# A nanobody for the strand, loop and helix of PRTRC system protein C

The surface this nanobody covers runs along an exposed strand, through a loop and onto a helix that mixes aromatic and polar side chains. It belongs to PRTRC system protein C from Mucilaginibacter, and the sequence shown may be just one domain. All structures and outcomes here come from computer prediction, with nothing measured in a lab.

Target: MKVNKLQRVFLHKVNGQDIRLTDPNENFTISDVQHFYGGTYPILTNAKITGPEIVNGEAQYRFETTMGTKG

Starting nanobody: QVQLQQSGGGLVQAGGSLRLSCAASGRTFSNYFMGWFRQAPGKEREFVGGITGGGGYTTYADSVRGRFTISRDDAKATVYLQMNSLKPEDTAVYYCATVRPRPLGGYIEPEWIWGQGTQVTVSS

Folding the sequences together gives this model.
């Protein structure tokens, strides 16, 4: 049996552009990663996380924010 | 910009307790995550546990869950590792670490900043 371990990448869209957040530690759960980056991007603390999608040999997760907008 | 100063290690009997401290200093004290790692002789450094900047989230390696507790005192810019029910297998050099985001174009990558290390020895 062969197990391939894919690098995880976490995407967060800011101003129409994806920011790629590097995996801080391979042993972190998705919730751990969310709270880890929540210190930099507080909106992520309550984001929904989708994925993974396998793209170019990476496991890509996406933070989905549902914040209402008032302009 | 952040410097970490550790204290509190030593020799303790199995079943005993020890508390490690990690004080952050520097002009910027914005800590996004504070973690503890350990390295036993001949082994790779392993994650022990961590706490977020606001203190609302903690995580632990399975090997220490239920025995170790991480807390922080933001007024003193200090993170603690309370180690209870110590076993000889817990013998290691313990490192505190913090991480800051490092922007690289379209990426944010973690830059780990390490304390000096503290020896913990648990005798049987």
């Amino acid at each position: 049996m062969k197990v391939n371990k894919l690098q995880r990448v976490f995407l967060h869209k800011v101003n129409g552009q994806d920011i790629r957040l590097t995996d801080p530690n391979e042993n972190f759960t998705i919730s751990d990663v969310q709270h880890f980056y929540g210190g930099t991007y507080p909106i992520l603390t309550n984001a929904k996380i989708t994925g993974p999608e396998i793209v170019n040999g990476e496991a890509q997760y996406r933070f989905e924010t549902t914040m209402g907008t008032k302009g | 910009q952040v410097q970490l100063q550790q204290s509190g290690g030593g020799l303790v009997q199995a079943g005993g307790s020890l508390r490690l401290s990690c004080a952050a200093s520097g002009r910027t004290f914005s800590n996004y995550f504070m973690g503890w790692f350990r390295q036993a002789p001949g082994k790779e450094r392993e994650f022990v546990g961590g706490i977020t900047g606001g203190g609302g989230y903690t995580t632990y390696a399975d090997s220490v869950r239920g025995r170790f507790t991480i807390s922080r005192d933001d007024a003193k810019a200090t993170v603690y590792l309370q180690m209870n029910s110590l076993k000889p297998e817990d013998t290691a050099v313990y490192y505190c670490a913090t991480v800051r985001p490092r922007p690289l174009g379209g990426y944010i990558e973690p830059e780990w900043i390490w304390g000096q290390g503290t020896q913990v020895t648990v005798s049987s």

Numbering runs sequentially along each chain, without an antibody scheme. At the start, the binder's CDR3 loop follows the target's strand and loop from I19 to P24 and also reaches the helix, while CDR2 meets the helix at S31, D32 and H35. Every change is in the binder, and each mutant is made from and compared with the best design so far.

## F33V + T52L + Y57F

What happens with F33V in CDR1 plus T52L and Y57F in CDR2?

The mutant is predicted to diminish binding and is dropped. Originally, binder F33 rests against target F28 and F36, T52 against target H35, and Y57 hydrogen-bonds to target S31 and D32. The mutant cannot be placed reliably. Losing an aromatic ring or the tyrosine hydroxyl could matter, but the changes cannot be separated.

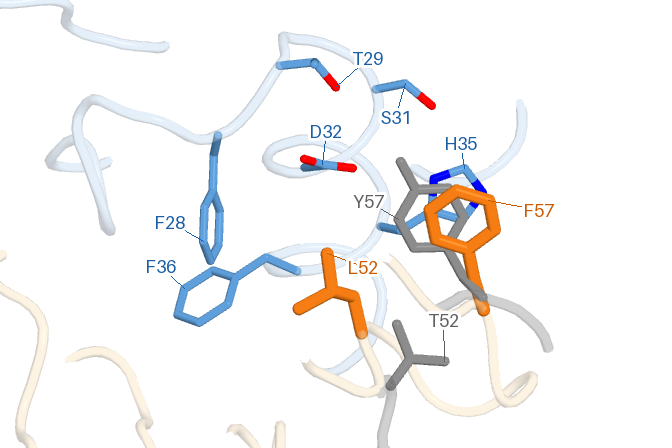
Y57F and T52L, overlaid on the earlier pose near target S31, D32 and H35, with old side chains gray, new ones orange and target residues blue. Throughout, dashed lines are the polar contacts of just the one model drawn; the text follows the consensus of the predictions, so the two can differ.

## Y57P

How does Y57P fare in CDR2?

It is computed to be unfavorable, and the docking becomes uncertain. Besides its hydrogen bonds, the binder's tyrosine lies against target D32 and H35. Proline has neither the reach nor the hydroxyl, and may also bend the loop.

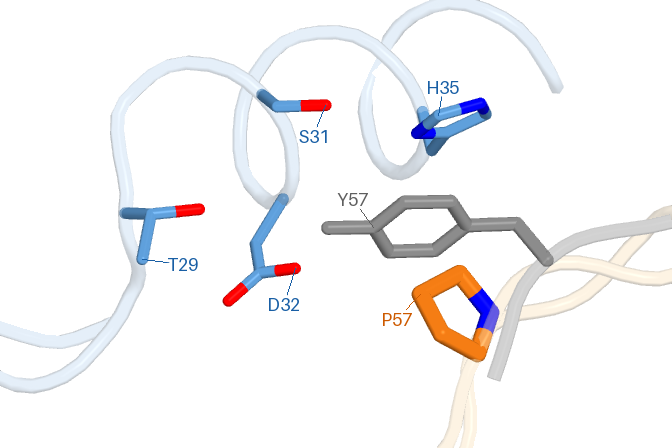
Y57P beside target T29, S31, D32 and H35.

## V99I + R100T

What does V99I + R100T do in CDR3?

The pair is predicted to diminish binding. Binder V99 sits against target F36, while R100 has no consistent partner on the target. No dependable pose emerges, so crowding by isoleucine and a change in loop shape both remain guesses.

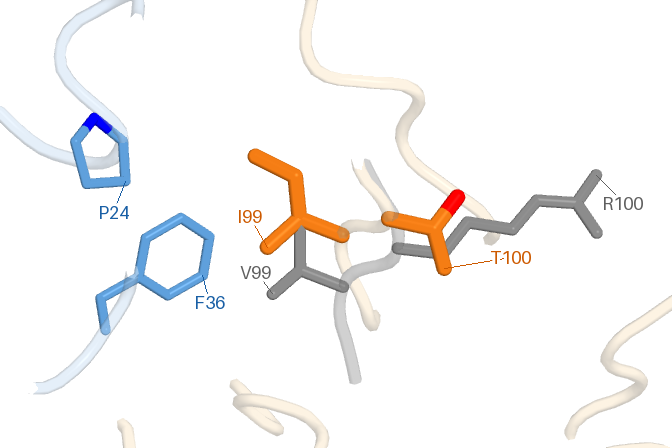
V99I and R100T near target P24 and F36.

## Y57L + I108V

What comes of Y57L in CDR2 with I108V in CDR3?

The result is computed to be unfavorable, with no trustworthy placement. Leucine cannot make the tyrosine's side-chain hydrogen bonds. Binder I108 leans on target I19 and L21 while its backbone pairs with R20 and T22, and the shorter valine might fill that spot less well.

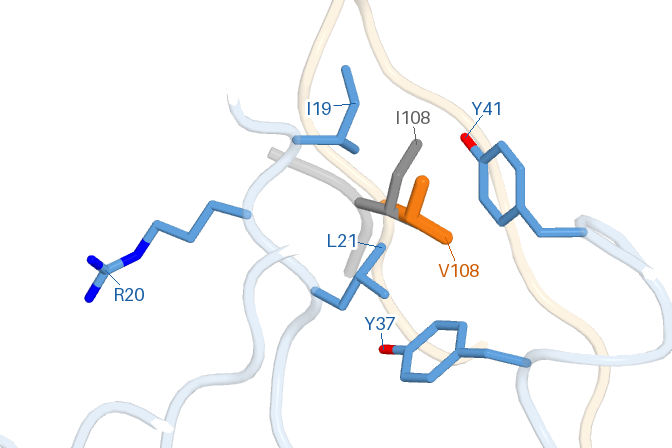
I108V among target I19, R20, L21, Y37 and Y41.

## Y57K

How does the binder respond to Y57K?

This change is predicted to diminish binding, and the pose is unresolved. Lysine could in principle pair with the acidic target D32, but a flexible, charged chain apparently cannot replace a flat ring with a well-placed hydroxyl.

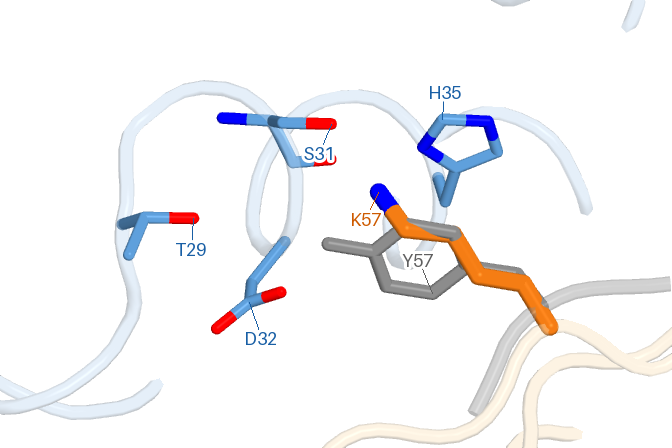
Y57K overlaid on the earlier pose near target S31, D32 and H35.

## P101F

What is the effect of P101F in CDR3?

It is predicted to boost binding, and this mutant becomes the best design so far. Proline touches target T40, whereas phenylalanine meets target F36 and Y37. A larger nonpolar side chain probably covers this aromatic face of the helix better.

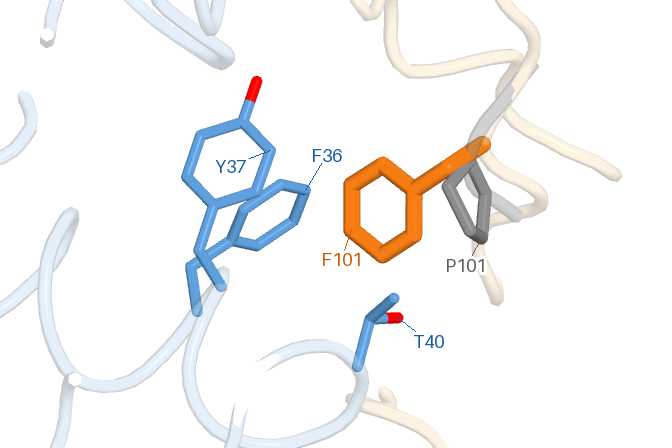
P101F beside target F36, Y37 and T40.

## V99D

How does V99D turn out in CDR3?

Aspartate is computed to be unfavorable, so valine stays. Both contact target F36, but a charge against an aromatic face is likely costly, since it gives up water without gaining a partner. Elsewhere, binder G106 gains a backbone hydrogen bond to target R20, and binder Y107 loses touch with target T22.

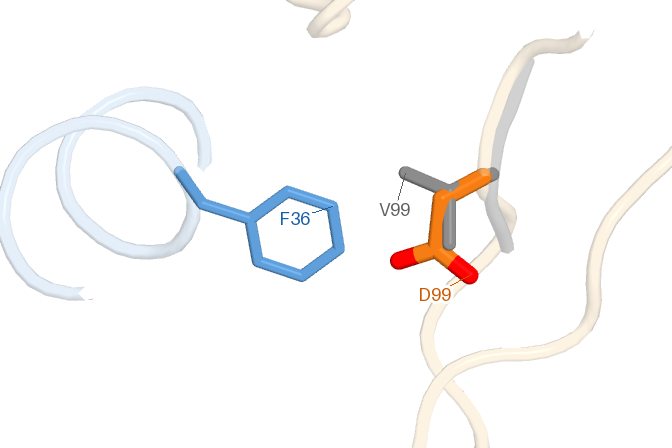
V99D next to target F36.

## Y57N + I108V

What follows from Y57N + I108V?

Together they are predicted to diminish binding, and the modelled placement is unreliable. Asparagine can form hydrogen bonds, but may be too short to reach target S31 and D32 as tyrosine does. Valine again trims the side chain facing target I19 and L21, though its own effect is not isolated.

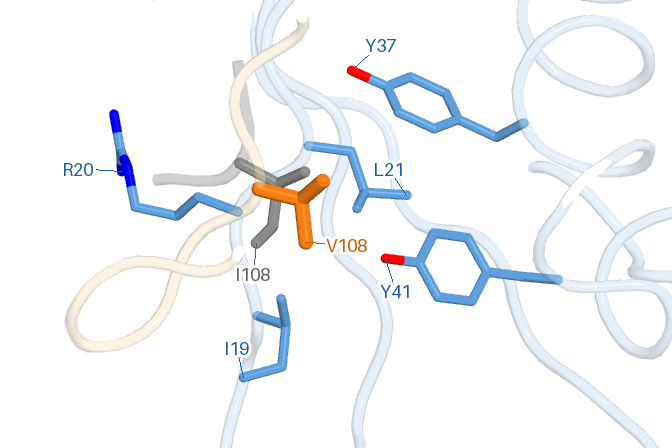
I108V with target I19, R20, L21, Y37 and Y41.

## G53P + F101L + Y107E

What about G53P in CDR2 with F101L and Y107E in CDR3?

The combination is computed to be favorable, and all three changes are carried forward. Binder Y107 touches target V9, R20 and T22 and hydrogen-bonds to E58. Glutamate gives up V9 and E58 but forms a salt bridge with R20. Binder L101 keeps target F36 and Y37 and adds T40, while P53 grazes target G39, which glycine does not steadily reach. Any of these could contribute.

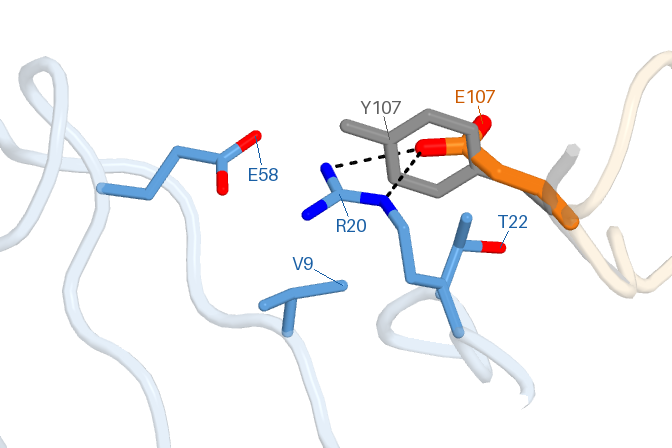
Y107E with target V9, R20, T22 and E58.

## Y57T

What does Y57T do in this background?

It is predicted to diminish binding sharply, leaving no credible pose. Threonine has a hydroxyl, but holds it close to the backbone. Target S31, D32 and H35 seem to call for the tyrosine's length and ring as well.

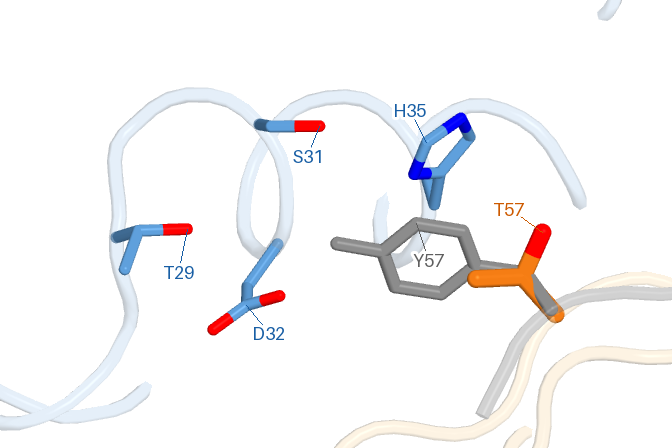
Y57T near target T29, S31, D32 and H35.

## T59S + G106M + W112Y

How does T59S in CDR2 combine with G106M and W112Y in CDR3?

The computed effect is about neutral, and the mutant is not kept. Where glycine only brushes target R20, methionine bonds to it through the backbone and reaches Q17 and I19. Serine keeps the hydrogen bond to target D32 but loses threonine's packing. Tyrosine keeps the bond to the target P24 backbone but loses tryptophan's contact with F28 and F36. Gains and losses may cancel.

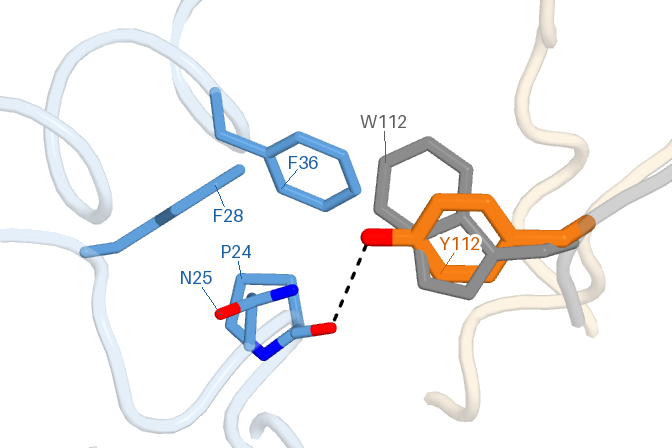
W112Y near target P24, N25, F28 and F36.

## G106L

What does G106L do on its own?

Leucine is predicted to boost binding and joins the best design so far. Like methionine, it lies against target Q17 and I19 and pairs its backbone with R20, although binder E107 slips off target T22. The added side chain probably covers exposed strand surface and steadies the pairing.

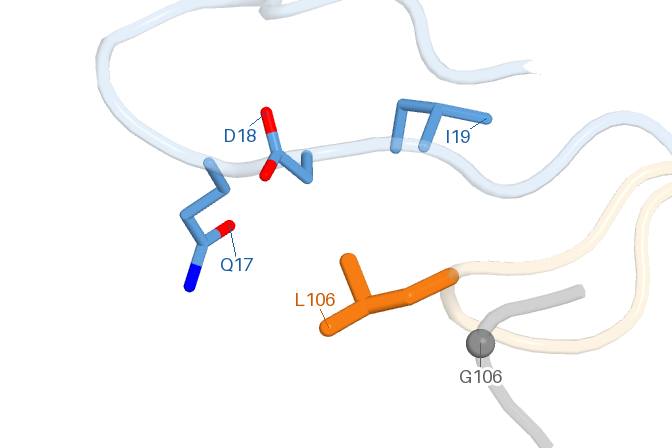
G106L beside target Q17, D18 and I19.

## Y32P + Y57P + E107M

What results from Y32P, Y57P and E107M, one in each CDR?

This mutant is computed to be unfavorable. Binder P57 still touches target H35 but loses the hydrogen bonds to S31 and D32, which fits the earlier result for Y57P alone. Binder M107 stays against target R20 without a complementary charge, and position 32 has no steady contact in either form.

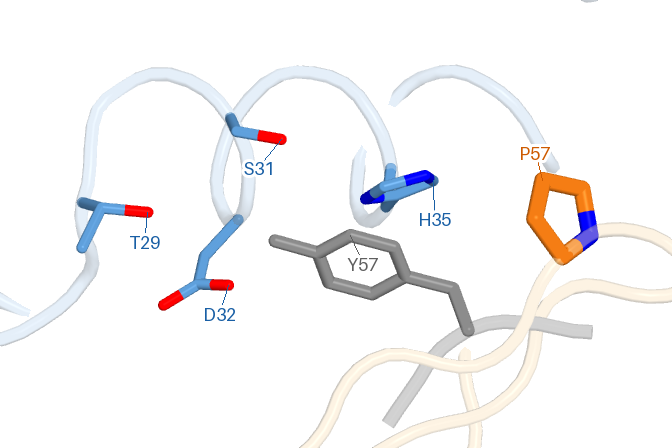
Y57P with target T29, S31, D32 and H35.

## P103I + E109T

How does P103I + E109T affect CDR3?

The pair is predicted to boost binding and is retained. Isoleucine lightly meets target Y41, where proline has no stable contact, and position 109 only skims target T22 either way. Binder I108 now also reaches Y41, and E107 regains T22. The loop may seat better, but these small shifts explain little.

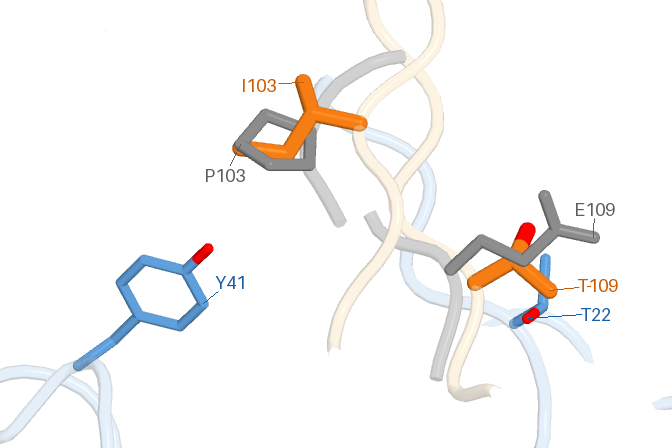
P103I and E109T near target T22 and Y41.

## F33L + I108M

What happens with F33L in CDR1 and I108M in CDR3?

The outcome is computed to be strongly unfavorable. Leucine keeps target F36 but loses F28. Methionine preserves the backbone bonds, yet leaves target I19 and extends toward Y37 and T40. Binder E107 also loses its salt bridge, and P110 its contact with target T22. Either change may unsettle the fit.

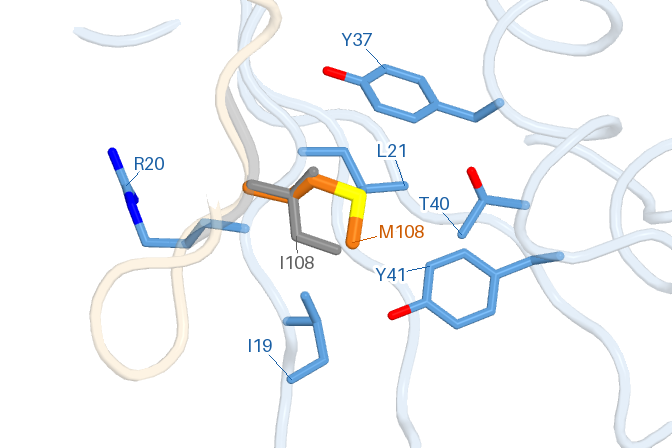
I108M among target I19, R20, L21, Y37, T40 and Y41.

## T52I + L101F

What is the result of T52I in CDR2 with L101F in CDR3?

Predicted binding is essentially unchanged, so the earlier residues stay. Isoleucine touches target H35 just as threonine does. Phenylalanine adds target Y37 to leucine's F36, T40 and Y41, while binder W112 loses target F28. Position 101 appears to accept either large nonpolar residue.

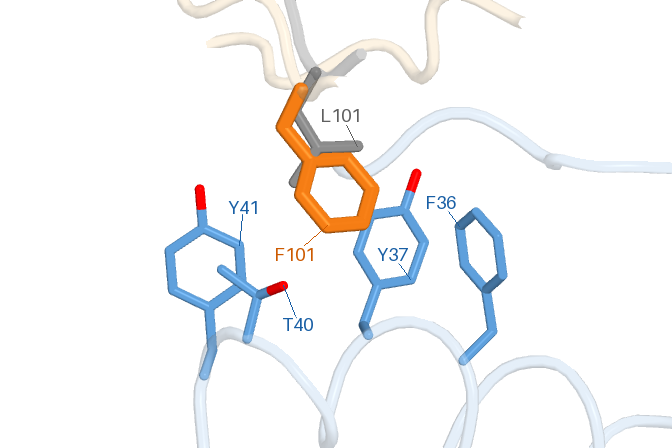
L101F against target F36, Y37, T40 and Y41.

## P53Y + L101T

Where do P53Y in CDR2 and L101T in CDR3 lead?

They are predicted to diminish binding and are discarded. Tyrosine loses proline's contact with target G39, and the small, polar threonine gives up target F36 and Y41, only grazing T40. Binder Y32 picks up G39 and Y57 settles against S31, but the E107 salt bridge and contacts from binder T52 and P110 disappear. Reduced coverage of the helix is a plausible cause.

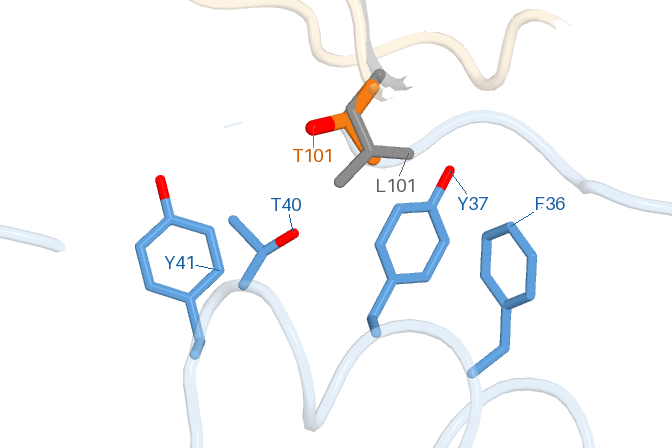
L101T near target F36, Y37, T40 and Y41.

## The resulting design

The best design overall carries G53P + P101L + P103I + G106L + Y107E + E109T. It is computed to be far more favorable than the start, and its interface is predicted with confidence.

Final nanobody: QVQLQQSGGGLVQAGGSLRLSCAASGRTFSNYFMGWFRQAPGKEREFVGGITPGGGYTTYADSVRGRFTISRDDAKATVYLQMNSLKPEDTAVYYCATVRLRILGLEITPEWIWGQGTQVTVSS

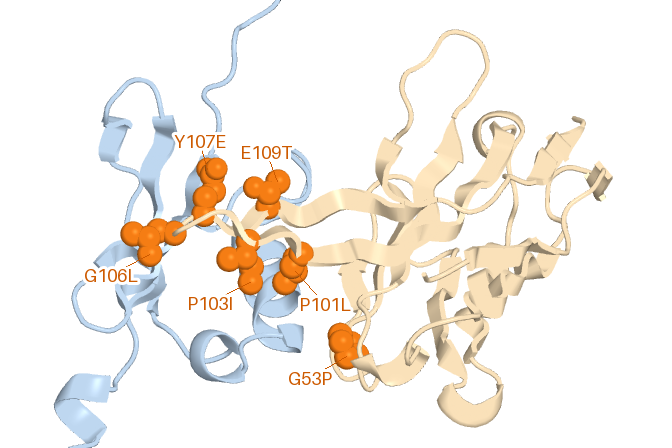
The final complex, with the target pale blue, the binder pale orange and side chains that differ from the start as orange spheres.

## What this target wants

At the target helix, the predictions favor tyrosine at binder position 57, with its hydroxyl and ring against S31, D32 and H35, and T59 also bonding to D32. Every mutant replacing that tyrosine fares worse. The target's aromatic surface at F28, F36 and Y41 suits nonpolar partners: binder F33, F47, V99, P110, W112 and a leucine or phenylalanine at 101.

Along the target strand, the predictions favor backbone pairing with R20 and T22, leucine at binder 106 over Q17 and I19, and isoleucine at 108 against I19 and L21. Glutamate at 107 complements R20, though its benefit is never isolated, nor is that of P53, I103 or T109.

They argue against a negative charge at binder 99. With less certainty, because these changes come in combination, they also disfavor a small polar residue at 101, loss of the ring at 33, and a shorter or more flexible side chain at 108.